Variants of a minibinder against Brachyspira DhaG

Target, the DhaG protein from Brachyspira: MELGLNDAFSMALEALKKAGSMHVDVCISIVNSHGEEIFFCKMDNALKISEKLAFKKAYSSISLKVPTSEIKKLIDESLYGLDTAMSGEIVMFGGGIPIFKDGKLLGAIGISGGAVEEDILIAKSALEVFNK

Starting design, a 64-residue minibinder: SLRLKSARVIIDFHPFDAPPDRVDEHVQDVNVGNLAELRRALNRIMREVGRLGAIIYLQVDLVR

Computed backbone of the complex, before any changes:
């Protein structure tokens, strides 16, 4: 089973709702289990850099199978030098979260535009809609 | 509640092997005022696109 556009729409619209309620302008990226972006959304006032960072957060999360908030620790403990080896393509701060269903990794979501904790809250809210 | 002025939907039919210039992109501007209307527009577009390798890029313009 692969992550499809219908699931991406549901998660992204919940992310937009949550971001709007928090008065935060974000970009949202959703990648499948192969790290391929299937959906991207930007709010009109989101920062330009957030367009790339949303994807990089999703990509980093699916690639290492953990939330991006945990990646710096993982690198420090067991993968020292990975960020250099990847030429800065790995994000080591929160806002990317893997998407699991029934123990299977289906993809990841990336949120960028607010403070790191705001991006994490928005990503988590989106995942709650998927796991219902 | 989040209020919208409009949304722009960009559909890329060569998502994984496409050249950087995205020669098969299609653009639709939709008149939507809220998230429920946006969802209905996205559902309609999904039916039109089918299930063949499309990436959806969405830009939402908000009422501030």
């Amino acid at each position: 089973m692969e992550l499809g556009l219908n699931d991406a729409f549901s998660m992204a619209l919940e992310a937009l709702k949550k971001a709007g309620s928090m008065h935060v302008d974000v970009c949202i990226s959703i990648v499948n289990s192969h790290g391929e972006e299937i959906f991207f959304c930007k709010m009109d006032n989101a920062l330009k850099i957030s367009e790339k960072l949303a994807f990089k957060k999703a990509y980093s999360s699916i690639s290492l199978k953990v939330p991006t908030s945990e990646i710096k620790k993982l690198i420090d403990e067991s993968l020292y030098g990975l960020d250099t080896a990847m030429s800065g393509e790995i994000v080591m701060f929160g806002g990317g979260i893997p998407i699991f269903k029934d123990g299977k990794l289906l993809g990841a979501i990336g949120i960028s535009g607010g403070a790191v904790e705001e991006d994490i809250l928005i990503a988590k809210s989106a995942l709650e809609v998927f796991n219902k | 509640s989040l209020r919208l002025k409009s949304a722009r939907v960009i559909i890329d039919f060569h998502p994984f092997d496409a050249p950087p210039d995205r020669v098969d992109e299609h653009v639709q501007d939709v008149n939507v005022g809220n998230l429920a209307e946006l969802r209905r527009a996205l559902n309609r577009i999904m039916r039109e696109v089918g299930r063949l390798g499309a990436i959806i890029y969405l830009q939402v313009d908000l009422v501030r």

The site on DhaG consisted of a helix face bearing Leu5, Phe9, Leu13 and Leu16, a neighbouring strand from Ile38 to Lys42, and loop residues including Asp25, Met43 and Asp44. In the starting design, the binder's first helix lay against the target helix, and its third strand paired with the target strand through backbone hydrogen bonds. All structures and binding outcomes here were computed by a model rather than measured.

Trial 1 changed the binder's last residue, Arg64, to Gln. The arginine formed salt bridges with target Asp25 and Asp44 and touched Asn45. With this change, the binder was predicted to bind far worse than the starting design, which remained the running best. The variant could not be placed reliably on the target, so its contacts were unknown. The starting arrangement may have depended on a positive charge to hold the end of the strand against the acidic loops.

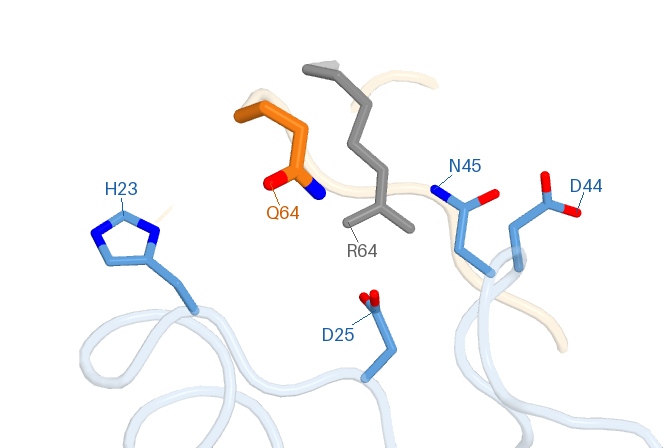
Binder Arg64 to Gln, with the old side chain in gray, the new one in orange, and target His23, Asp25, Asp44 and Asn45 in blue. Each close-up shows one of several predicted models, with close polar atoms joined by dashes; the text follows the consensus of the predictions, so the two can differ.

Trial 2 changed Met46 to Glu in the binder's helix, where the methionine rested against target Leu5, Asn6 and Phe9. Compared with the running best, this was predicted to enhance affinity, and it was carried forward. Glu46 still touched Leu5 and Phe9 but no longer Asn6. Glutamate can lay its methylene groups against a hydrophobic patch while its charge stays in water, which may have suited this spot, though the contacts did not clearly explain the gain.

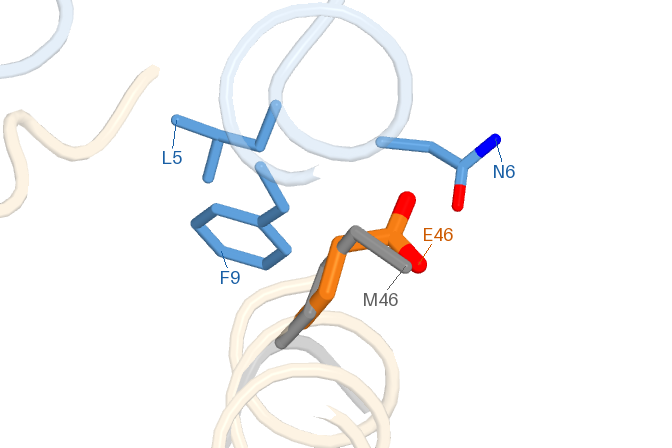
Binder Met46 to Glu, with target Leu5, Asn6 and Phe9.

Trial 3 changed Ile56 to Lys in the binder's pairing strand. The isoleucine sat against target Leu5, Phe9 and Phe39, with its backbone hydrogen-bonded to Ile38 and Phe40. The prediction was that this greatly strengthened binding, and the design carrying Glu46 and Lys56 became the running best. Lys56 itself only grazed target Glu37 and Ile38, because the strand pairing had shifted by two residues. Binder Leu58 took over the former contacts of Ile56, and Val60 moved onto target Phe39 and Cys41. Binder Leu62 now met target Leu16, Cys41 and Met43, and binder Arg64 gained a backbone hydrogen bond to target Asp44.

Burying a lysine among hydrophobic side chains is costly, which probably disfavored the old pairing. A two-residue shift keeps the same face of a strand toward its partner, and the gain likely came from a better fit of that face rather than from any bond made by the lysine.

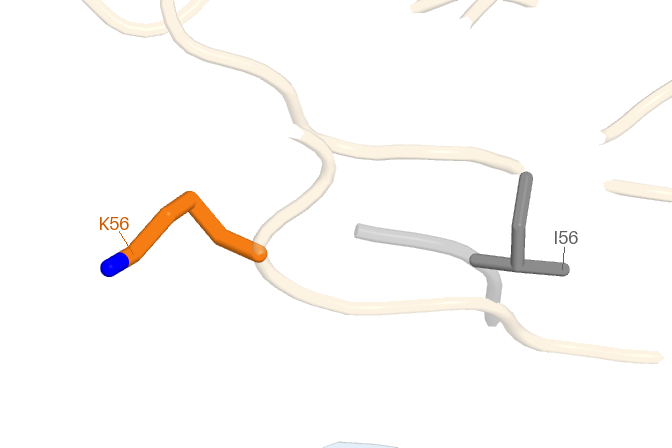
Binder Ile56 to Lys, with the old binder laid onto the new pose and no target residue close enough to be drawn.

Trial 4 changed Arg64 to Gln, this time on the shifted strand. The arginine had salt bridges to target Asp25 and Asp44, along with the backbone hydrogen bond to Asp44. With glutamine there, the binder was expected to bind about equally well, and the running best stood. Gln64 lost the salt bridges but kept the backbone bond and lay against target Met43 and Asp44. The contrast with trial 1 suggested that the strand was now seated well enough to do without the charge.

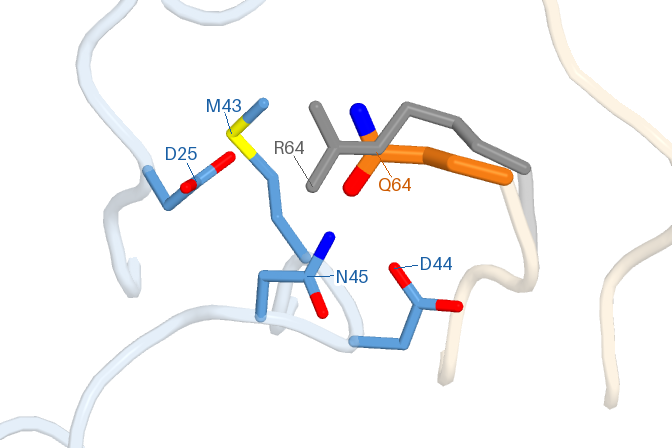
Binder Arg64 to Gln, with target Asp25, Met43, Asp44 and Asn45.

Trial 5 changed Leu38 to Arg in the binder's helix, where the leucine made only glancing contact with target Leu16. This was predicted to reduce affinity sharply and was dropped. No dependable model of the complex emerged. So light a contact did not explain the loss, but a long, charged side chain may have been hard to fit near the target's leucines, or may have disturbed the binder's own packing.

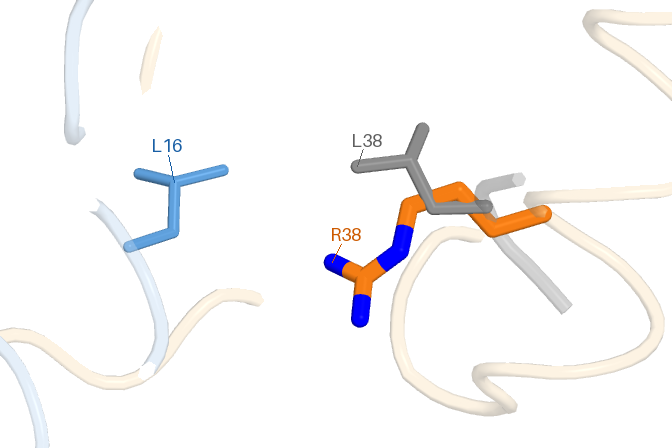
Binder Leu38 to Arg, with the variant laid onto the earlier design's pose beside target Leu16.

Trial 6 changed Asp61 to Gln on the binder's strand, where the aspartate touched target Lys42. The model suggested that binding was essentially unchanged, and Asp61 stayed. Gln61 touched the same lysine, so the negative charge apparently contributed little.

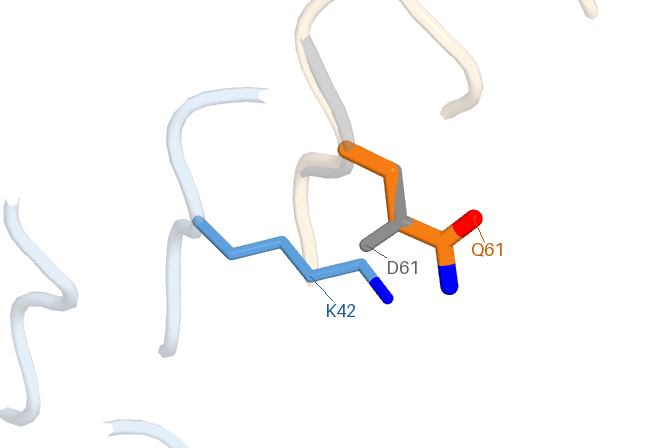
Binder Asp61 to Gln, with target Lys42.

Trial 7 changed Leu42 to Met in the binder's helix, at a position resting on target Phe9. The resulting binder was predicted to bind about as well as the running best and did not replace it. Met42 reached target Leu13 as well as Phe9, and binder Leu35 and Leu38 also came against Leu13. Either hydrophobic side chain seemed to cover this patch adequately.

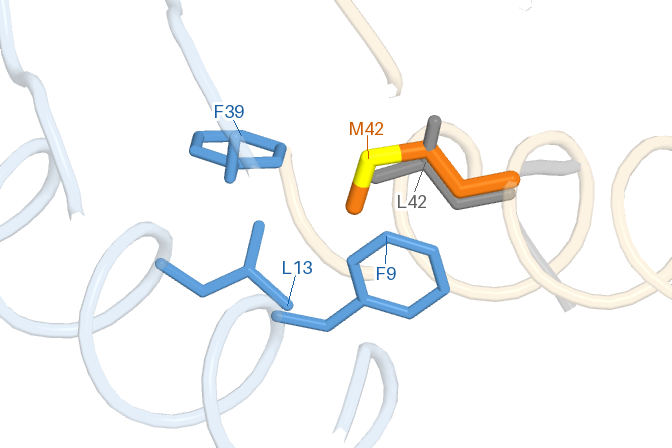
Binder Leu42 to Met, with target Phe9, Leu13 and Phe39.

Trial 8 changed Leu2 to Met in the binder's opening loop, where the leucine contacted target Leu16 and Met43. Computed affinity was preserved, and Leu2 was retained. Met2 stayed on Leu16 but lost Met43, a contact that was probably dispensable from this position.

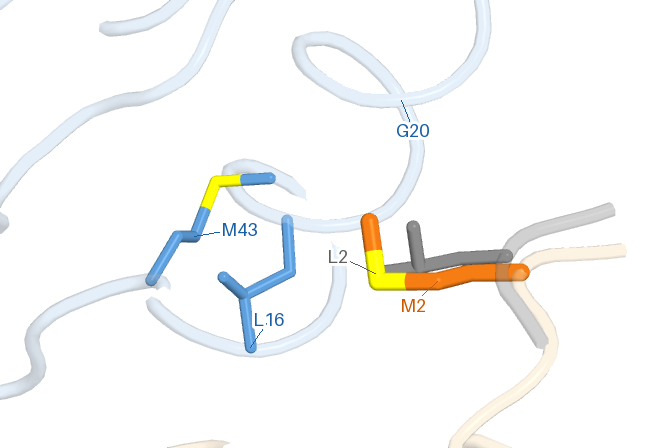
Binder Leu2 to Met, with target Leu16, Gly20 and Met43.

Trial 9 changed Arg39 to Ser in the binder's helix. The arginine hydrogen-bonded to target Asn6 and Ser10 and lay across Phe9 and Leu13. The prediction was that binding stayed much the same, and the change was not kept. Ser39 touched only Leu13, which binder Leu35 and Leu38 now also reached. That packing may have compensated, or the hydrogen bonds may have been worth little, as is common where water competes for them.

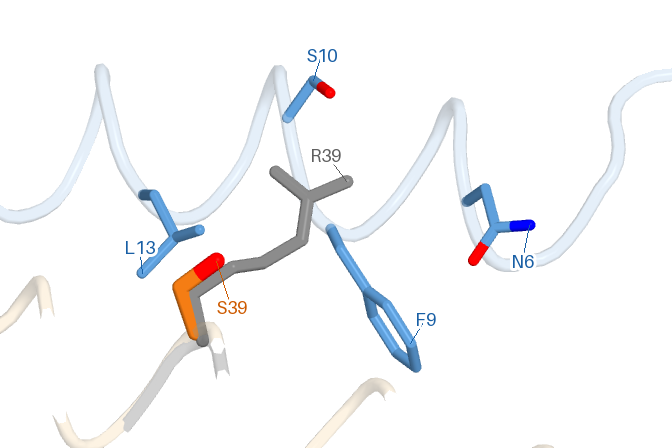
Binder Arg39 to Ser, with target Asn6, Phe9, Ser10 and Leu13.

Trial 10 changed Val60 to Ile on the binder's strand. The valine contacted target Phe39 and Cys41, and its backbone paired with Phe40 and Lys42. With isoleucine, the binder was expected to bind about equally well, so Val60 remained. Ile60 kept all these contacts, and binder Leu35 and Leu38 again met target Leu13. Both valine and isoleucine are beta-branched and suit strands, and there appeared to be room for the extra carbon.

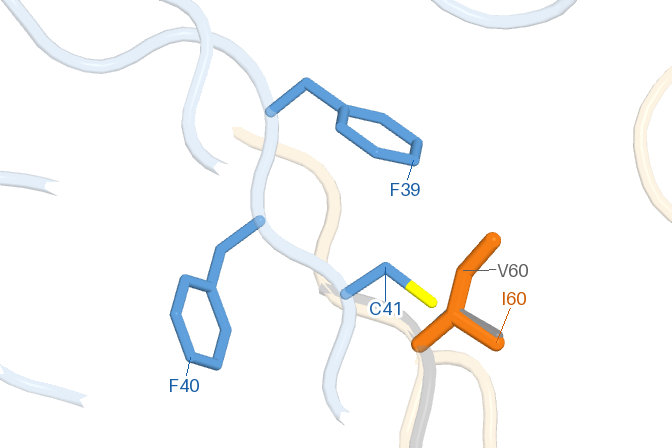
Binder Val60 to Ile, with target Phe39, Phe40 and Cys41.

Trial 11 changed Leu62 to Phe further along the strand. The leucine sat among target Leu16, Cys41 and Met43, with backbone hydrogen bonds to Lys42 and Asp44. Against the running best, this was predicted to reduce affinity greatly, and it was set aside. Phe62 kept Leu16, Cys41 and the bond to Lys42, but lost Met43 and the bond to Asp44. Binder Arg64 also lost its backbone hydrogen bond to target Asp44. The rigid ring was probably too bulky for the space and lifted the end of the strand away.

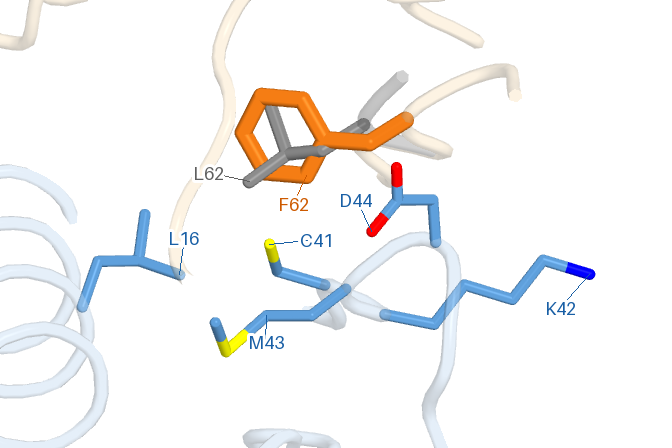
Binder Leu62 to Phe, with target Leu16, Cys41, Lys42, Met43 and Asp44.

Trial 12 changed the binder's Val63 to Ile, at a strand position that only brushed target Asp44. Modelled binding hardly moved, and the running best stood. Ile63 touched Asp44 just as lightly, while binder Leu35 gained contact with target Leu13. Side chains alternate along a strand, so this one likely pointed away from the space that held binder Leu62.

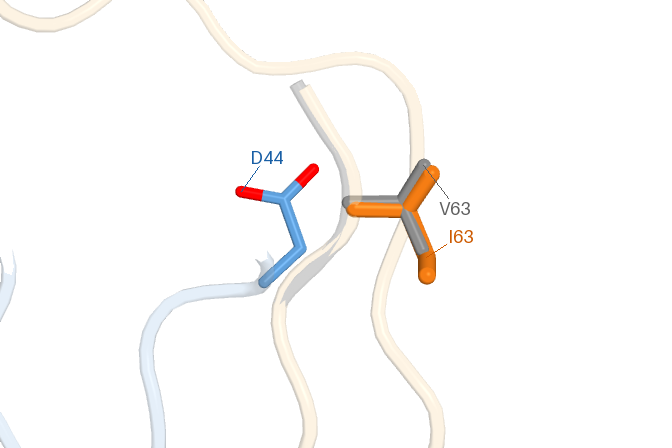
Binder Val63 to Ile, with target Asp44.

Trial 13 changed the binder's Asp61, which lay against target Lys42, to Asn. This variant was predicted to bind about equally well and was not carried forward. Asn61 kept the lysine contact. Because asparagine has nearly the shape of aspartate, this was further evidence that the charge mattered little.

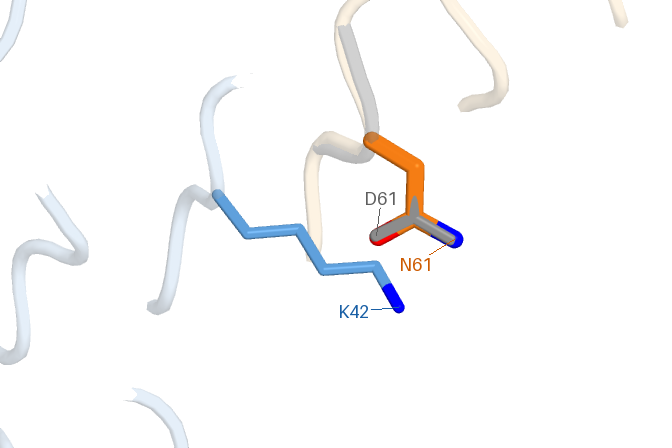
Binder Asp61 to Asn, with target Lys42.

Trial 14 changed Arg64 to Leu, replacing the binder's salt-bridge partner for target Asp25 and Asp44. The change was computed to preserve affinity, and Arg64 stayed. Leu64 rested on target Met43 and kept the backbone hydrogen bond to Asp44. Elsewhere, binder Leu2 left target Met43, while binder Leu35 and Leu38 reached target Leu13. As in trial 4, the shifted strand seemed to tolerate an uncharged residue here with the backbone bond intact.

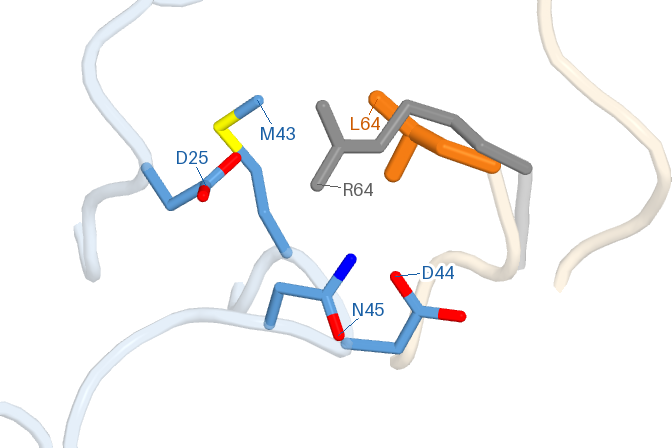
Binder Arg64 to Leu, with target Asp25, Met43, Asp44 and Asn45.

Trial 15 changed Pro15 to Asp in the binder's first strand, where the proline had no consistent contact with the target. The prediction was that binding stayed about the same, and Pro15 was kept. Asp15 found no lasting partner either, presumably because the position lay outside the interface.

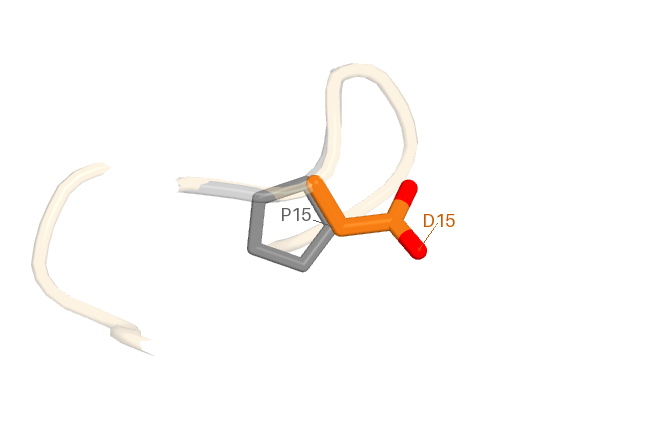
Binder Pro15 to Asp, with no target residue near enough to be drawn.

Trial 16 changed Asp61 to Trp, at the binder position beside target Lys42. With tryptophan, the binder was expected to bind about as well as before, and the running best was unchanged. Trp61 spread across target Phe40, Lys42 and Glu51, and binder Tyr57 gained a hydrogen bond to target Glu37 and contact with Phe39. The added contacts brought no clear predicted benefit, perhaps because this face of the strand pointed away from the main hydrophobic patch.

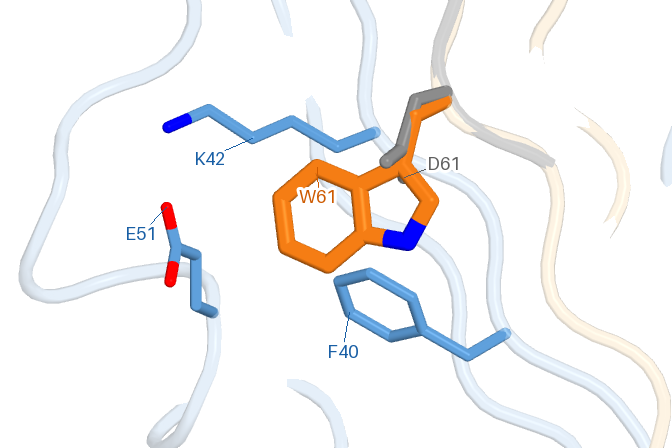
Binder Asp61 to Trp, with target Phe40, Lys42 and Glu51.

The best design overall came from trial 3. It carried Met46 to Glu and Ile56 to Lys, had a confidently modelled interface, and was predicted to bind far better than the starting design.

Its sequence: SLRLKSARVIIDFHPFDAPPDRVDEHVQDVNVGNLAELRRALNRIEREVGRLGAIKYLQVDLVR

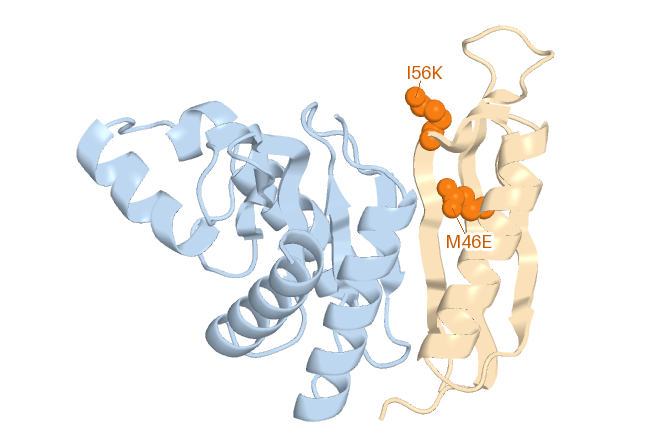
The whole final complex, with the target in pale blue, the binder in pale orange, and the side chains of binder Glu46 and Lys56 as orange spheres.

The predictions favored a binder whose strand paired with the target backbone from Ile38 to Asp44 and turned aliphatic side chains toward the hydrophobic surface between the target's strand and helix. Binder Leu58, Val60 and Leu62 carried this interface, with Leu58 on target Leu5, Phe9 and Phe39, Val60 on target Phe39 and Cys41, and Leu62 on target Leu16, Cys41 and Met43. Isoleucine served equally at binder position 60. Lysine was strongly preferred to isoleucine at 56, apparently because it set this alignment. On the binder's helix, Leu35 and either leucine or methionine at 42 supplied hydrophobic cover for the target helix, and glutamate was preferred to methionine at 46.

With the strand in that alignment, binder positions 2, 15, 39, 61, 63 and 64 tolerated the replacements tried, and extra contacts alone did not raise predicted affinity. The changes the predictions argued against were phenylalanine in place of Leu62, arginine in place of Leu38, and, in the starting design, glutamine in place of Arg64.